Scientist: The target is general stress protein CsbD from an unclassified Pseudomonas.

Target sequence: MTKPLNEIIKEKWKRLVGPAQIVWHELSIKELLKSDGDLDKLIVLVHTRCGMTKEEARKQIVSFFERHRTT

Starting minibinder: SRRETLERLIFYARRALRIDYNGSLSSREKNRRIKRIARKMRRLLRFLDPDSEEYELSRRLVRMYERLGLSPSRFSNFAIMYIYILKNILEELN

Predicted starting complex, target first:
């Protein structure tokens, strides 16, 4: 009935790279664009560039996706 | 300077965002840490022109942070917009 969250986010990802870069300022716009809004790619980027565990990175990214589901 | 003040405000707003998204912190601990950041940001307001857009937006964000309840995520979108606007202002200073 409703679209999966990952599909919603991928459709709008180019509009979200700005906000995402604000949250994870260690990442470049280019890196964020290359991820194409893919959860697993973003987890690796945030884990390696922002110095948090993959578990915490997943929680932050999912929270970001959920907060932007309806925008 | 104006540039330095804006950079410090962005730094504190980014820290508050990172605290808000930290899944390992309770809402109570998030509120405590963000209110501490708000006090630091409030002290920076005196270095801004009170008629400026950055002063108005900074004061609004500080007040939101000072008055946090049980829904800190409610203010994250405003903080993201705030940081974006301040970065644009810094870019125009060049």
């Amino acid at each position: 009935m409703t679209k999966p969250l990952n599909e919603i986010i991928k459709e709008k990802w180019k509009r979200l790279v700005g906000p995402a870069q604000i949250v994870w300022h260690e990442l470049s716009i280019k890196e964020l664009l290359k991820s194409d809004g893919d959860l697993d790619k973003l987890i690796v980027l945030v884990h390696t560039r922002c110095g948090m565990t993959k578990e915490e990175a997943r929680k932050q990214i999912v929270s970001f996706f959920e907060r932007h589901r309806t925008t | 300077s104006r540039r330095e003040t804006l950079e410090r405000l962005i730094f504190y707003a980014r820290r508050a965002l990172r605290i808000d998204y930290n899944g390992s912190l309770s809402s109570r601990e998030k509120n405590r840490r963000i209110k501490r950041i708000a006090r630091k940001m409030r002290r920076l307001l005196r270095f801004l022109d009170p008629d400026s857009e950055e002063y108005e937006l900074s004061r609004r964000l500080v007040r939101m942070y000072e008055r946090l309840g049980l829904s800190p995520s409610r203010f994250s979108n405003f903080a993201i917009m705030y940081i974006y606007i301040l970065k644009n202002i810094l870019e125009e200073l060049n």

Colleague: The structures and binding effects are all computed, not measured, and may be mistaken.

Scientist: R to Y at binder position 18: keep or toss, binding-wise?

Colleague: Toss; predicted binding worsens. R18, in the binder's first helix, hydrogen bonds to the backbone of target V23 and forms a salt bridge with target E26. Tyrosine lacks the positive charge, which may be why the mutant has no reliable placement. The starting design remains our template.

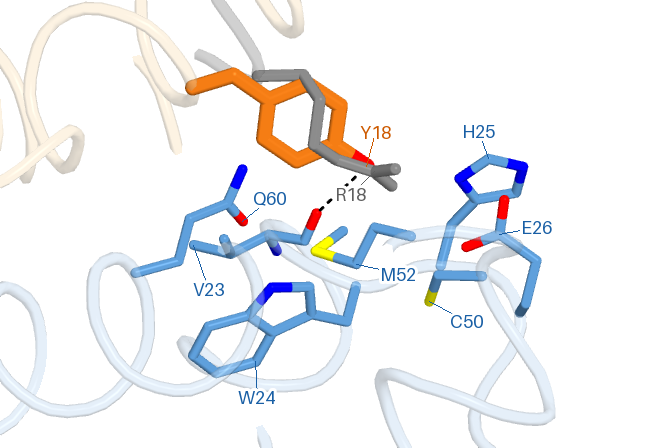
R to Y at position 18 near target V23, H25 and E26, with the old side chain gray, the new one orange and target residues blue. These views use one predicted model apiece and draw its polar contacts as dashes; the text goes by what most predictions agree on, which may be fewer bonds.

Scientist: What's the binding outcome of Y to R at position 21 with K to E at position 87?

Colleague: A predicted reduction, with uncertain docking. Y21, in the first helix, nestles against target V23, Q60, S63, F64 and R67, while K87, in the fourth, only grazes target Q21 and I22. Replacing a ring with a positive charge beside R67 looks costly, though either change could contribute.

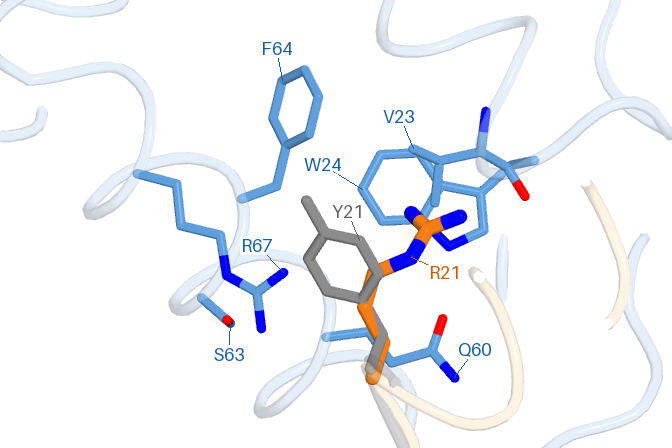
Y to R at position 21, overlaid on the template's pose, with target V23, F64 and R67.

Scientist: Real talk, is L to M at position 6 bad news for binding?

Colleague: No, good news: predicted binding rises sharply. Neither side chain at this first-helix position makes lasting contact with the target, so the contacts don't explain the gain. M6 joins the template.

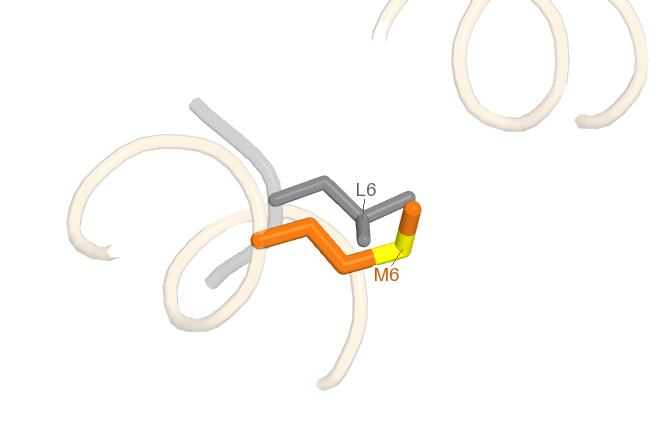
L to M at position 6, with no target residue close enough to show.

Scientist: Take R to L at position 14, I to M at position 80 and I to D at position 83. Which binds more tightly, mutant or template?

Colleague: The template, by a wide predicted margin. Its R14 rests against target H25. From the fourth helix, I80 meets target P19, I22 and V23, and I83 also meets I22. The mutant has no convincing fit. Aspartate probably suits that greasy patch poorly, but the changes can't be judged separately.

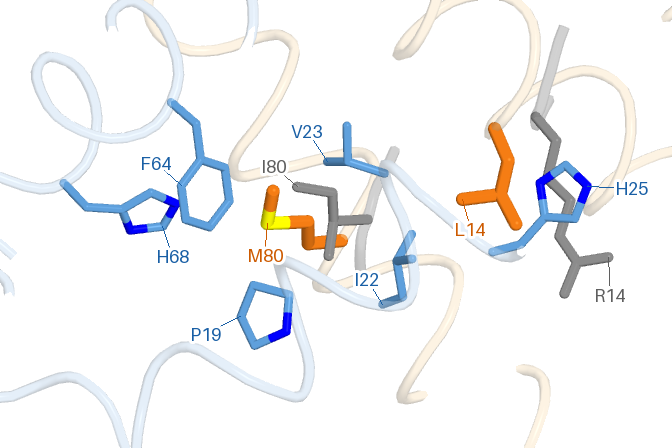
I to M at position 80 and R to L at position 14, with target P19, I22, V23 and H25.

Scientist: L to G at position 70: keep or toss?

Colleague: Either. Predicted binding is about the same. This binder loop position has no persistent target contact before or after, which may be why losing the side chain matters little. The template retains L70.

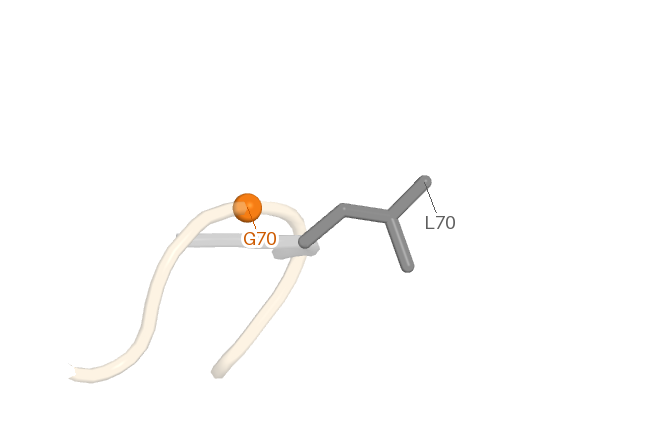
L to G at position 70, with no target residue within drawing range.

Scientist: What comes of Y to R at position 21, N to K at position 22 and S to R at position 76?

Colleague: A large reduction in predicted binding. In the template, Y21 supplies aromatic packing, loop residue N22 brushes target E56 and Q60, and fourth-helix S76 hydrogen bonds to target R67. The mutant's placement is unresolved. Added positive charges might repel R67, though no single change can be blamed.

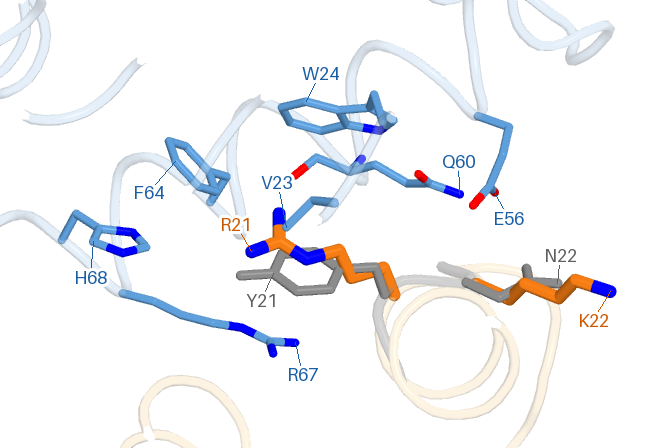
Y to R at position 21 and N to K at position 22, overlaid on the template's pose, with target E56, Q60 and R67.

Scientist: Is Y to E at position 21 bad news for binding?

Colleague: Yes, predicted binding suffers badly, and no dependable pose emerges. This change stands alone, so it shows that Y21 itself matters. A charged glutamate presumably cannot replace a broad ring against hydrophobic target V23 and F64, even with the positive R67 nearby.

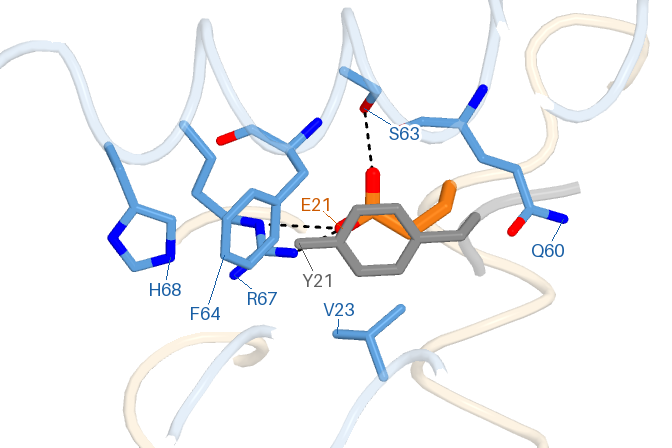
Y to E at position 21, with target V23, Q60, F64 and R67.

Scientist: Compare N to D at position 22 with the template: which binds more tightly?

Colleague: The template is predicted to, by far. Its N22 only skims target E56 and Q60, yet the mutant cannot be placed with confidence. Aspartate keeps nearly the same shape while adding negative charge, so repulsion from E56 is a plausible cause.

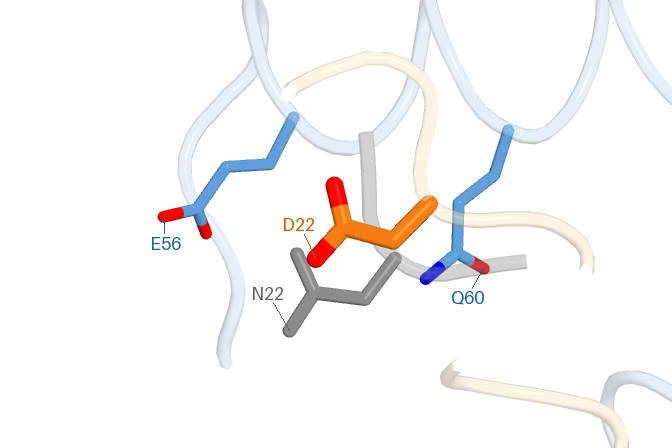
N to D at position 22, with target E56 and Q60.

Scientist: R to G at position 18 with S to N at position 76: keep or toss?

Colleague: Toss; modelled binding worsens greatly, with no clear docking. Glycine has no side chain to reach target V23 and E26 as R18 does, and it may loosen the helix. Asparagine could also disturb the hydrogen bond from binder S76 to target R67.

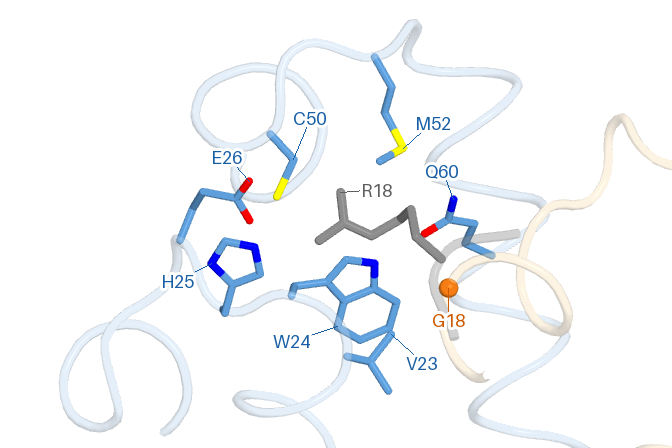
R to G at position 18, with target V23, H25 and E26.

Scientist: What's the binding outcome of Y to V at position 21 with S to A at position 24?

Colleague: A steep predicted reduction, leaving the bound arrangement uncertain. Valine is hydrophobic but probably too small to span target V23, F64 and R67 like tyrosine. Alanine also removes the hydroxyl through which binder loop residue S24 bonds to target E56. Both losses may count.

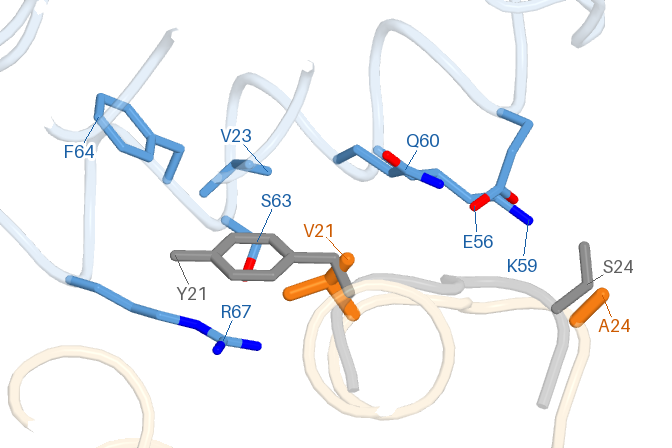
Y to V at position 21 and S to A at position 24, overlaid on the template's pose, with target V23, E56 and F64.

Scientist: Is it bad news to combine R to Q at position 14, L to R at position 17 and D to H at position 20?

Colleague: Yes, expected binding suffers heavily. Along the template's first helix, R14 leans on target H25, L17 covers target I22 and V23, and D20 pairs with target R67. The mutant finds no trustworthy pose. Putting charge on a hydrophobic patch and giving up a salt bridge could each hurt.

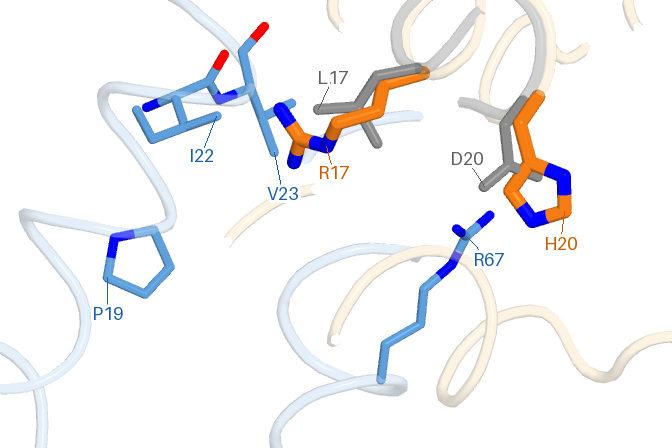
L to R at position 17 and D to H at position 20, overlaid on the template's pose, with target I22, V23 and R67.

Scientist: Which binds more tightly, the template or a mutant with N to A at position 31 and S to D at position 76?

Colleague: The mutant, in the predictions. Binder position 76 trades its hydrogen bond to target R67 for a salt bridge, although I80 loses contact with target V23. Position 31, in the second helix, has no steady partner on the target either way. The charge pair is the likelier explanation, but it isn't tested alone. Both changes enter the template.

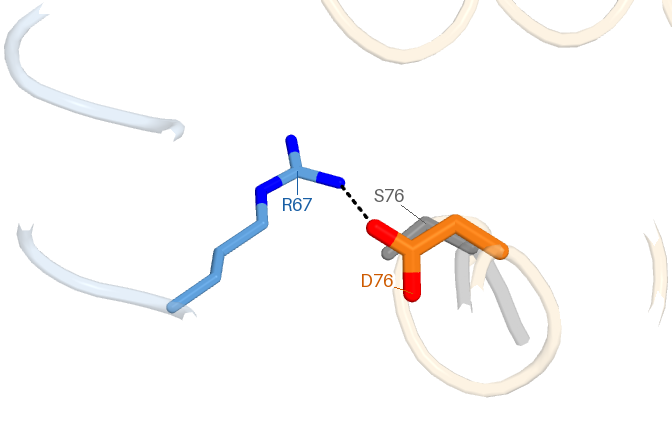
S to D at position 76, with target R67.

Scientist: G to D at position 69, F to Y at position 75 and Y to F at position 84: keep or toss?

Colleague: Keep; predicted binding improves. Y84, in the fourth helix, hydrogen bonds to the backbone of target G18 and lies against G18 and I22, whereas F84 merely grazes I22. Binder I80 regains target V23. Positions 69, in a loop, and 75, in the fourth helix, hold no lasting target contact before or after. These contacts don't clearly explain the gain, and the template takes all three changes.

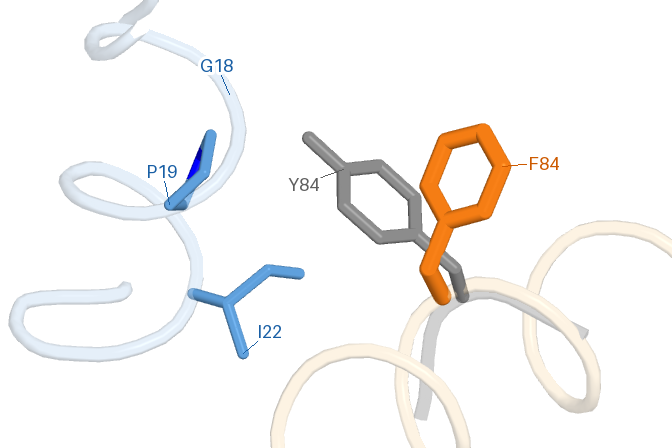
Y to F at position 84, with target G18, P19 and I22.

Scientist: What's the binding outcome of L to I at position 68?

Colleague: No meaningful shift is predicted. The side chains are chemically similar, and neither engages the target consistently from this binder loop. The template keeps L68.

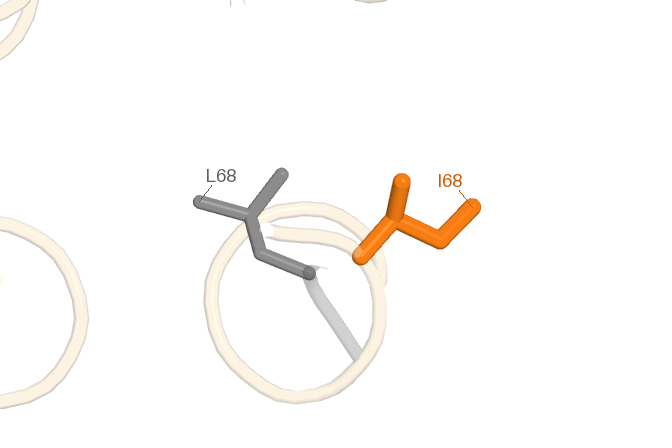
L to I at position 68, with no target residue near enough to draw.

Scientist: Real talk, is S to E at position 73 with D to M at position 76 bad news?

Colleague: Yes, computed binding falls a long way. Both fourth-helix residues meet target R67, S73 through packing and D76 through a salt bridge. The mutant has no settled placement. Methionine cannot pair charges, and a glutamate a turn away apparently doesn't compensate, or does harm of its own.

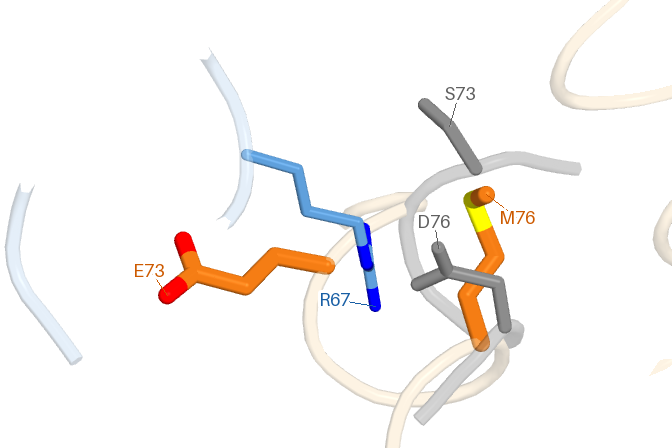
D to M at position 76 and S to E at position 73, with target R67.

Scientist: Compare the template with R to N at position 18, D to Y at position 76 and I to L at position 83: which binds more tightly?

Colleague: The template, by a large predicted margin. Binder N18 hardly reaches target V23 and loses arginine's hydrogen bond and salt bridge. Y76 lies against target R67 and H68 and hydrogen bonds to H68, but gives up the charge pair. L83 still meets target I22. Binder F84 picks up target G18 and P19, while I80 loses V23. The new contacts seemingly cannot repay the lost salt bridges.

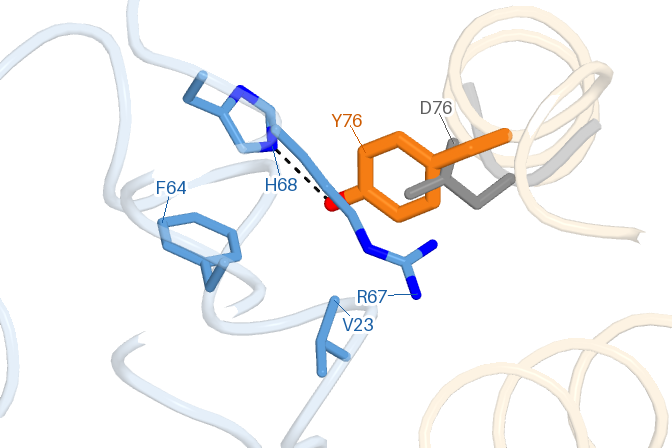
D to Y at position 76, with target F64, R67 and H68.

Scientist: R to E at position 18: keep or toss?

Colleague: Toss; predicted binding is much worse. Binder E18 keeps neither of arginine's links to target V23 and E26, probably because it is shorter, cannot donate the hydrogen bond and repels E26. Binder Y21 gains a backbone hydrogen bond to target Q60, but I80 slips off V23. The template stands.

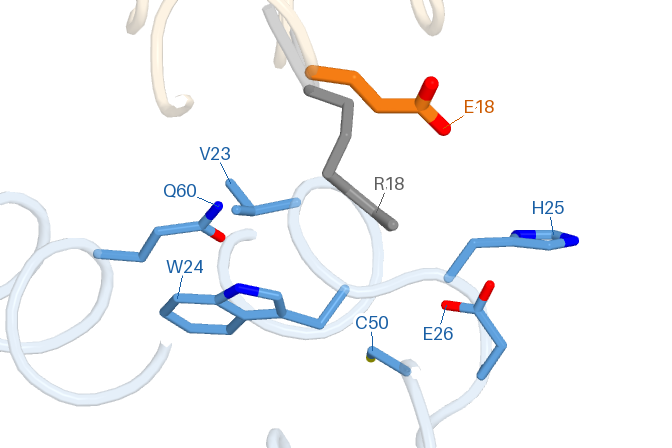
R to E at position 18, with target V23, E26 and Q60.

Scientist: Which design is best overall?

Colleague: The current template, carrying M6, A31, D69, Y75, D76 and F84. It has a confidently modelled interface and is predicted to bind far better than the start.

Final sequence: SRRETMERLIFYARRALRIDYNGSLSSREKARRIKRIARKMRRLLRFLDPDSEEYELSRRLVRMYERLDLSPSRYDNFAIMYIFILKNILEELN

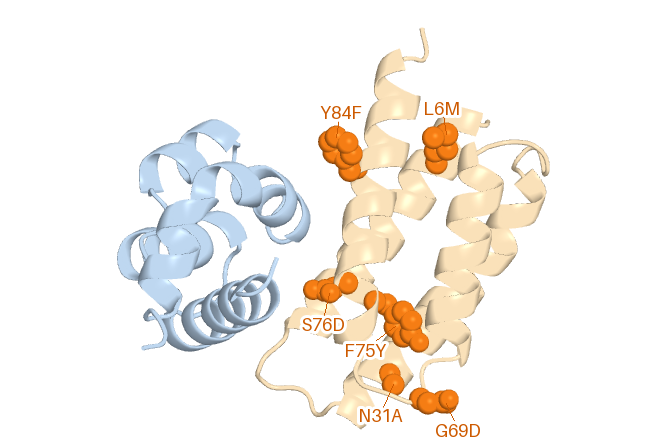
The final complex, with the target pale blue, the binder pale orange and side chains that differ from the start as orange spheres.

Scientist: What does this target want from a binder?

Colleague: The predictions favor a broad aromatic side chain at binder position 21, against target V23, F64 and R67, and arginine at 18, reaching target E26 and the V23 backbone. They favor aspartates at 20 and 76 around target R67, hydrophobic residues at 17, 80 and 83 over the patch formed by target P19, I22 and V23, and R14 against target H25, though that evidence comes from combined changes. Methionine at 6 is favored for reasons the contacts don't reveal.

They argue against shrinking or charging binder position 21, removing the positive charge at 18, putting aspartate at 22 near target E56, and placing charges on the hydrophobic patch.